The target was riboflavin kinase from Candidatus Thermoplasmatota.

Target sequence: MILEGVVVSGLGRGGHFLSIPHYRRLLSEITGFEPYPGTLNVLVGRDRALSAVLRGLRIPEAVVDGRTYGGAWLAPVEIVGNPEIPAWAILPDRSAHPDQLEIISDRNLRRALGLRDGDRILLRVKSI

Starting minibinder: NKEKIRKKIQKFFSKVEAEFTEAIKELVEINEEAGGGKYMKAVSMLHDAHLASPEIKDKLLEILDA

In silico complex, binder last:
Amino acid sequence: MILEGVVVSGLGRGGHFLSIPHYRRLLSEITGFEPYPGTLNVLVGRDRALSAVLRGLRIPEAVVDGRTYGGAWLAPVEIVGNPEIPAWAILPDRSAHPDQLEIISDRNLRRALGLRDGDRILLRVKSI
Amino acid sequence: NKEKIRKKIQKFFSKVEAEFTEAIKELVEINEEAGGGKYMKAVSMLHDAHLASPEIKDKLLEILDA
């Protein structure tokens, strides 16, 4: 499955979950890399977002030390043209923008790929 | 007492989470086999129900603690 998306800003709220130890620990274990503390937010449309991540892995909601951490769906993706850069697409359960996917990597993807808001990106959804 | 009921509610919704996850994966596979469009509304509805489940659990536990 190939996703075509448009790079958008997170308005200061995208990728915040990567500063939370609970999610960093889980994502490191799942992805095999230490996530860069920021996401590339990509507008793909809700149906495309669901089709991409609901075939992937589930992080269920959890309660740890009396705090509730929302769940997410995630899938590994290949950045078309840059297959060496590891990436995963994430759709949090409580996303304010369910038509967007949050892309994580071991590096700052905007910087690594020279991406700006409005730029198009192609992602190949990988099988689990 | 309240603690027994709390544990039962938490256990029930943990099972519900697992059942939603399995059903969604199966429905997505069926939708893909059908060309990726035919059952997309059903996938979206099942996902919405899945998202609502922990909200209902949280509200039930909140009422119990009141």
């Amino acid at each position: 499955m190939i996703l075509e998306g448009v790079v958008v800003s997170g308005l200061g709220r995208g990728g915040h979950f990567l500063s939370i130890p609970h999610y960093r620990r889980l994502l490191s274990e799942i992805t095999g890399f230490e996530p860069y503390p920021g996401t590339l937010n990509v507008l793909v449309g809700r149906d495309r977002a669901l089709s991409a991540v609901l075939r992937g892995l589930r992080i269920p909601e959890a309660v740890v030390d009396g705090r509730t951490y929302g769940g997410a769906w995630l899938a590994p993706v290949e950045i078309v043209g840059n297959p060496e850069i590891p990436a995963w697409a994430i759709l949090p359960d409580r996303s304010a923008h369910p038509d967007q996917l949050e892309i994580i990597s071991d590096r700052n993807l905007r910087r690594a790929l020279g991406l700006r808001d409005g730029d198009r990106i192609l992602l190949r959804v990988k099988s689990i | 007492n309240k603690e027994k009921i709390r544990k039962k509610i938490q256990k029930f919704f943990s099972k519900v989470e697992a059942e939603f996850t399995e059903a969604i994966k199966e429905l997505v596979e069926i939708n893909e086999e059908a060309g990726g469009g035919k059952y997309m509304k059903a996938v979206s509805m099942l996902h919405d129900a899945h998202l609502a489940s922990p909200e209902i659990k949280d509200k039930l536990l909140e009422i119990l603690d009141a």

All structures and binding effects described here were predicted by a model, and experiments might show otherwise.

The first design carried I24V and E32K in helix 1 of the binder. In the starting template, I24 rested against the target's L54 and W73, and E32 formed a salt bridge with target R55. Predicted binding was reduced, and the mutations were dropped. V24 kept the same partners, but K32 put a positive charge beside R55, and binder H50 lost its hydrogen bond to target R58. Charge repulsion was the likeliest cause, though the smaller valine may have contributed.

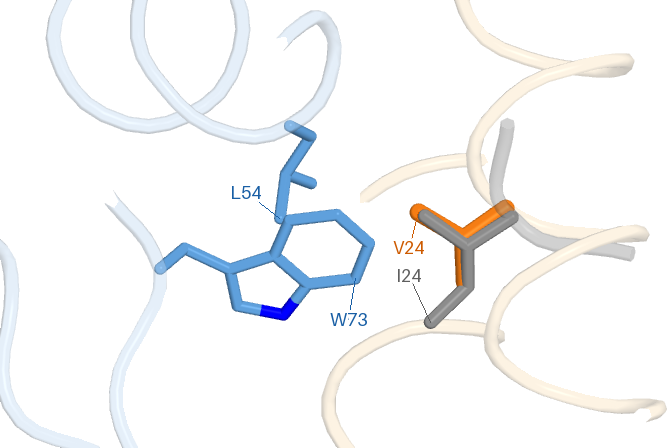
I24V beside target L54 and W73, with the old side chain in gray, the new one in orange and target residues in blue. Throughout, dashed lines are the polar contacts of just the one model drawn; a bond that most other predictions lack is treated as absent in the text.

H50Y and L51E changed neighboring residues in helix 2, where H50 leaned on and hydrogen-bonded to target R58 and L51 lay against target D93. The calculation strongly disfavored this design. It could not be placed reliably on the target, so its contacts were unknown. A glutamate next to D93 would plausibly be repelled, but a poor fit of the tyrosine could not be excluded.

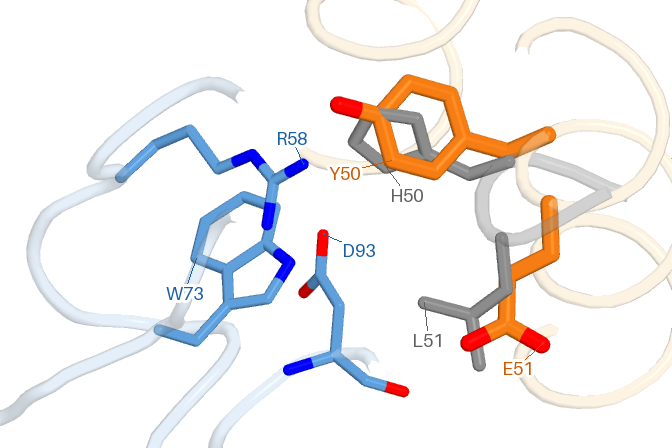
H50Y and L51E laid onto the template's pose, with target R58, W73 and D93.

The next design combined E17R with S44G. Binder E17 had paired with target R58 and touched P60, while S44 had hydrogen-bonded to target R46. The result was a far poorer predicted binder, with no trustworthy binding mode. Each mutation removed a partner for a target arginine, and E17R also reversed a charge, which probably turned attraction into repulsion.

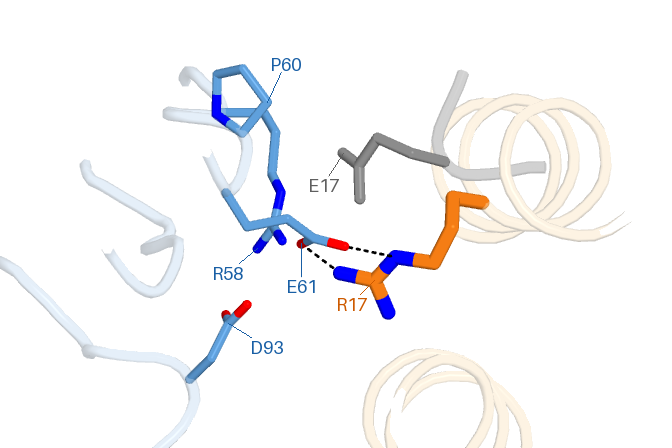
E17R with target R58, P60, E61 and D93.

E17M and D48Y replaced the binder acids that formed salt bridges with target R58 and R46, respectively. Predicted binding was greatly reduced, and the starting sequence remained the template. Again no dependable arrangement emerged. Neither new side chain was positive, which suggested that losing these carboxylates together could be costly even without charge reversal.

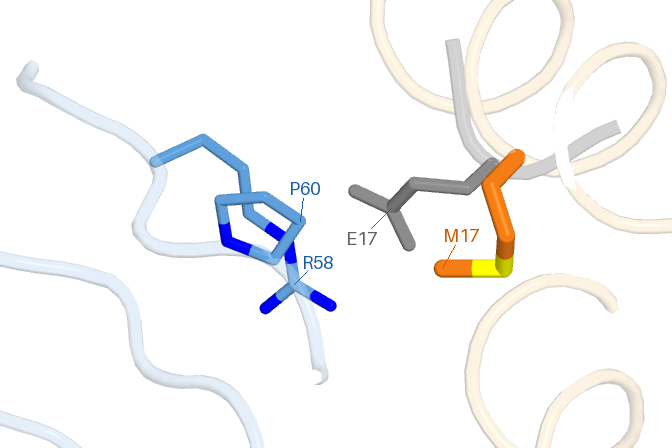
E17M superimposed on the template's pose, near target R58 and P60.

E17D shortened the acid facing target R58 and P60, and P54F replaced a binder proline that only grazed target E61. This design was superior by the score and became the template. D17 kept the salt bridge and added a hydrogen bond to the backbone of E61, while F54 settled against target E61 and D93. Elsewhere on the binder, T21 gained a hydrogen bond to target R58 as H50 loosened its contact there. The ring's added surface and the shorter acid's geometry could each have contributed.

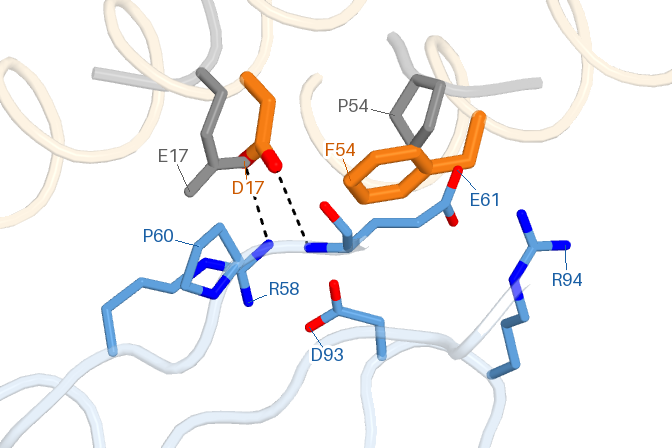
E17D and P54F among target R58, P60, E61, D93 and R94.

V28M enlarged a binder residue lying against target L54 and R55, and F54R exchanged the ring that covered target E61 and D93. The pair was expected to hurt and was not kept. M28 retained its neighbors and R54 formed a salt bridge with E61, but the recently gained hydrogen bonds of binder D17 and T21 vanished. The ion pair may have been a poor substitute for aromatic packing, or the methionine may have crowded its site.

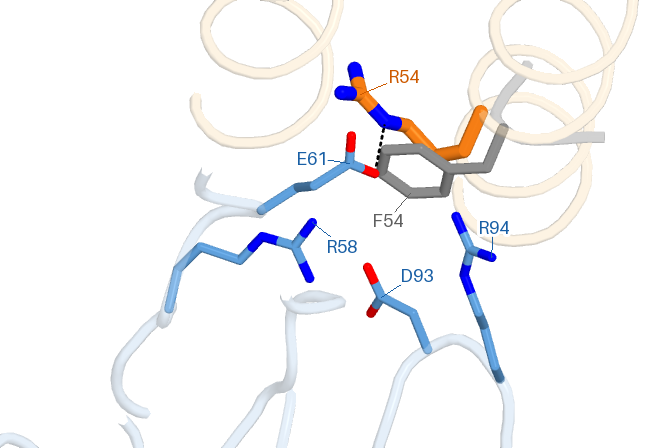
F54R with target R58, E61, D93 and R94.

Another design joined E32W to V43A. Binder E32 had lain along target R55 in a salt bridge, whereas V43 scarcely reached target L54. It proved far inferior by the score. The binder adopted a different pose, with W32 against target R46, L50, L91 and P98, and A43 just brushing target W73. The large indole may have drawn it toward another patch at the expense of the original interface.

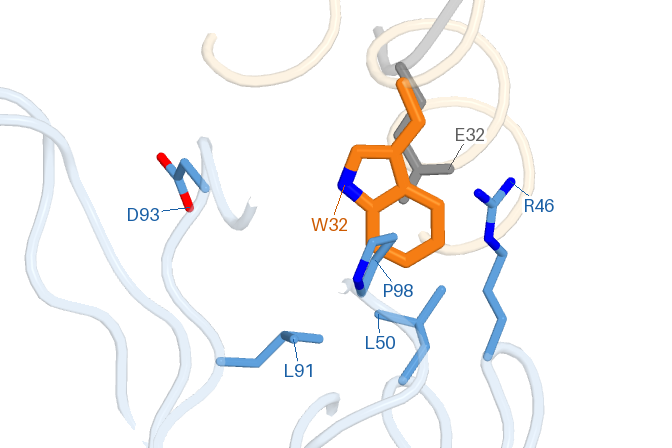
E32W with the template laid onto the variant's pose, showing target R46, L50, L91, D93 and P98.

V28A trimmed the binder's contact with target L54 and R55, and H47Y altered a ring that sat on target L50 and L54. Predicted binding improved, and both mutations entered the template. Y47 kept both leucines as partners, and A28 kept only L54. Binder E29 took over the salt bridge to R55 from E32, while the hydrogen bonds of binder D17 and T21 were lost. Tyrosine probably suited the nonpolar patch better than histidine, although alanine may also have let helix 1 settle differently.

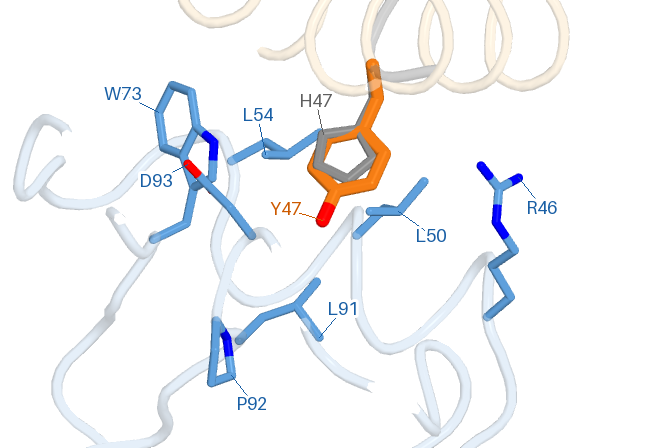
H47Y surrounded by target R46, L50, L54, W73, L91, P92 and D93.

L51K and K57E came next, at a binder leucine touching target D93 and a binder lysine paired with target E61. Predicted binding was essentially unchanged, so the template stood. K51 hydrogen-bonded to the backbone of target D93 and S95, and binder D17 regained its bond to the backbone of E61, but E57 now faced a like charge. Gains and losses may have cancelled, or neither position mattered greatly.

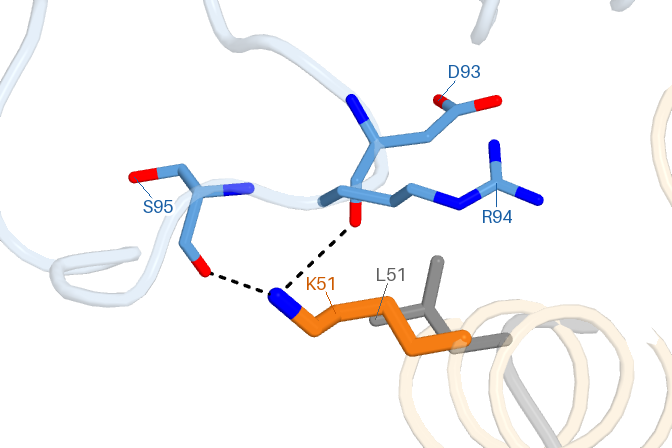
L51K beside target D93, R94 and S95.

S44E replaced the binder serine bonded to target R46, and Y47N replaced the ring on target L50 and L54. The calculation disfavored the combination. E44 ended up near the target's D47, another negative charge, and binder N47 made only glancing contact with the leucines and their surroundings. Repulsion and lost nonpolar packing both offered reasonable explanations.

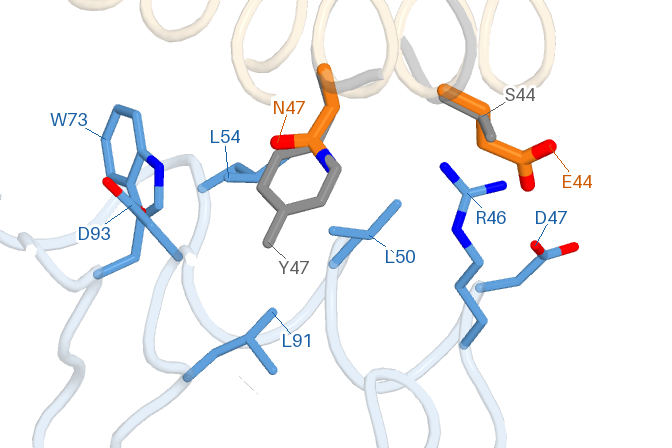
Y47N and S44E with target R46, D47, L50, L54, W73, L91 and D93.

In the design with H50D and L51Y, the outgoing histidine had only skimmed target R58, and the leucine had rested on target D93. This was a poorer predicted binder, even though D50 formed a salt bridge with R58 and Y51 spread over target D93 and R94. Binder F54 came away from target E61, and binder K57 lay near the positive R94. Those changes, or the cost of stripping water from an aspartate, may have outweighed the new contacts.

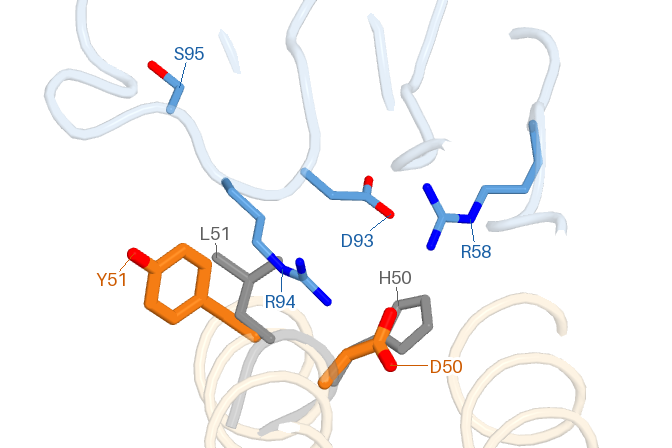
L51Y and H50D near target R58, D93, R94 and S95.

T21S and E29D each removed a carbon from helix 1. T21 had been in contact with target R58 and W73, and E29 had paired with target R55. The design was about level with the template by the score and was not adopted. S21 kept its neighbors and hydrogen-bonded to R58, and D29 preserved the salt bridge. Both sites apparently tolerated a smaller side chain of similar chemistry.

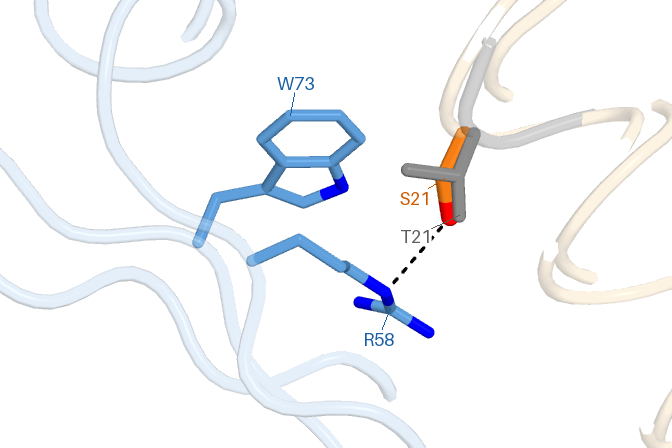
T21S against target R58 and W73.

E29S removed the binder acid paired with target R55, while D58E lengthened one that bridged to target R94 and lay near target E61. The calculation had no real preference between this design and the template, which was retained. S29 hardly reached R55, and E58 reproduced the aspartate's interactions. The salt bridge from position 29 thus seemed dispensable, unless the longer acid compensated for it.

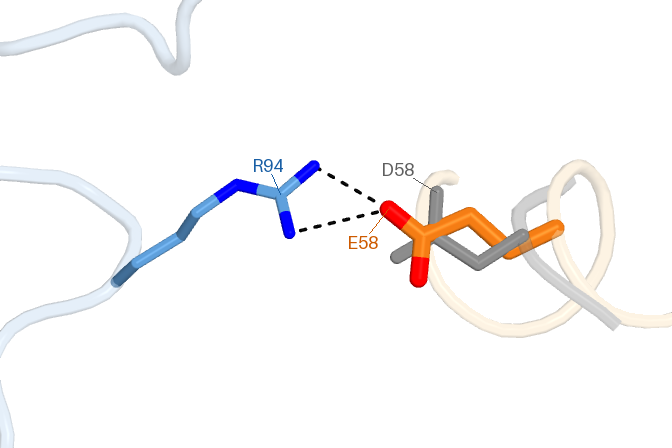
D58E opposite target R94.

E32V was then tried with V43A. By this stage binder E32 lay against target R55 without a salt bridge, and V43 still had only marginal contact with target L54. These mutations were expected to hurt. The new residues kept much the same contacts, but binder M40 moved from target D47 and L50 to S51, and binder S44 lost its hydrogen bond to target R46. The cost may therefore have been indirect, through a shift in the seating of helix 2.

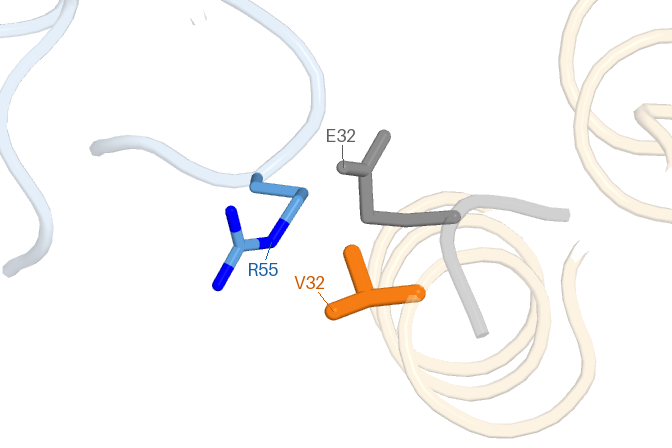
E32V alongside target R55.

H50I and K57R altered the binder histidine at the edge of target R58 and the lysine paired with target E61. Predicted binding fell. I50 made no closer contact than histidine had, and R57 kept the salt bridge but approached the like charge of target R94. Packing shifted along helix 2, and binder S44 again let go of target R46. Either the repulsion or this rearrangement could have been responsible.

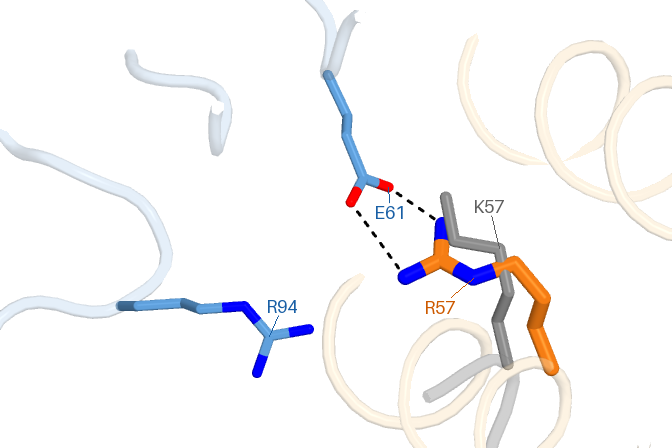
K57R with target E61 and R94.

D17N neutralized the binder's salt-bridge partner for target R58, and K25A cut back a lysine lying on target W73. The design was inferior to the template by the score. N17 made only faint contact with target R58 and P60, whereas A25 still touched W73. The lost charge was the more evident explanation, in keeping with the other designs that lacked an acid at position 17, although each of them carried a second mutation.

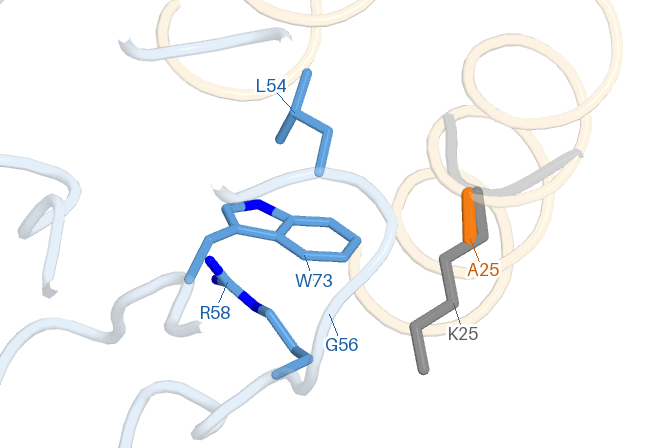
K25A near target L54, G56, R58 and W73.

E22K changed a binder residue with no lasting target contact, and H50F changed the histidine that lightly touched target R58. Together they gave a better predicted binder, which became the template. F50 packed against R58, while K22 remained free of steady contacts. Binder A28 gained contact with target R55, although binder L51 left target D93 and F54 left target E61. Phenylalanine was the likelier contributor, since aromatic rings pack well on arginine, but a longer-range charge effect of K22 remained possible. In hindsight, this cast more suspicion on L51E than on H50Y in their earlier pairing.

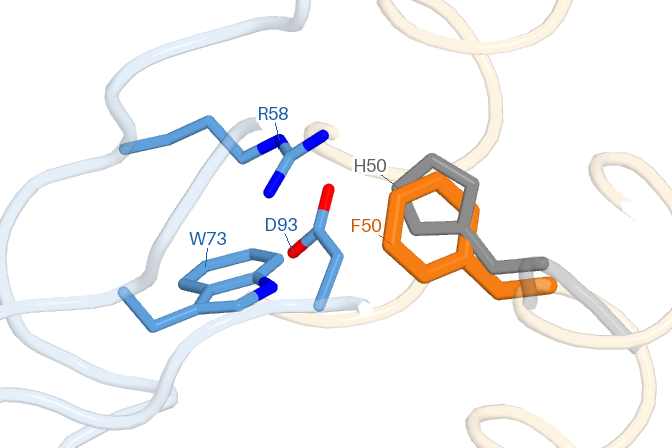
H50F with target R58, W73 and D93.

E29L and D58S replaced the binder acids that formed salt bridges with target R55 and R94, respectively. Predicted binding dropped sharply, and neither mutation was kept. L29 had no persistent partner and S58 scarcely reached R94, while the binder's F50, L51 and F54 shifted their packing. Because E29S had been tolerated while position 58 stayed acidic, the lost bridge to R94 was the stronger suspect, though an exposed leucine or the loss of both bridges at once could also have mattered.

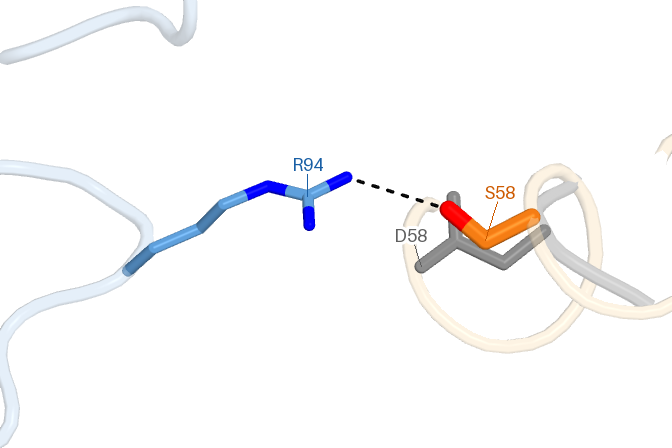
D58S opposite target R94.

The best design overall was the template carrying E17D, E22K, V28A, H47Y, H50F and P54F. It was a far better predicted binder than the starting sequence, and its interface was modelled with confidence.

Final sequence: NKEKIRKKIQKFFSKVDAEFTKAIKELAEINEEAGGGKYMKAVSMLYDAFLASFEIKDKLLEILDA

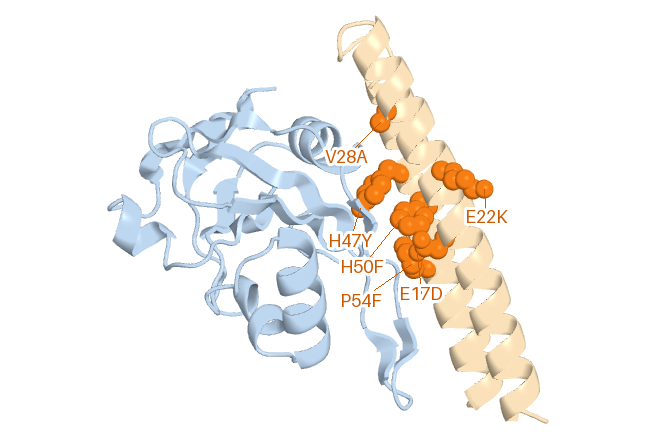
The final complex, with the target in pale blue, the binder in pale orange and the side chains that differ from the start as orange spheres.

The predictions favored a binder that met this target's arginines with acids and covered its nonpolar patch. Binder D17 paired with target R58, D48 with target R46 and D58 with target R94, and every design that lost one of those acids was disfavored. Either aspartate or glutamate served at positions 17 and 58, while the bridge from binder E29 to target R55 seemed less essential. The target's L50, L54 and W73 were covered by binder T21, I24, K25, a small A28, M40 and an aromatic Y47, with a small polar S44 bonded to target R46 nearby. Phenylalanines at binder positions 50 and 54 lay against target R58 and D93, so each favored step included a phenylalanine or tyrosine at the interface, although paired mutations left individual credit uncertain.

The calculation disfavored designs that put positive residues at binder positions 17 or 32, acids at 44, 50 or 51, tryptophan or valine at 32, or polar side chains in place of the rings at 47 and 54. Added salt bridges did not by themselves ensure better predicted binding. The favored designs kept acids facing the target's arginines and added aromatic packing beside them.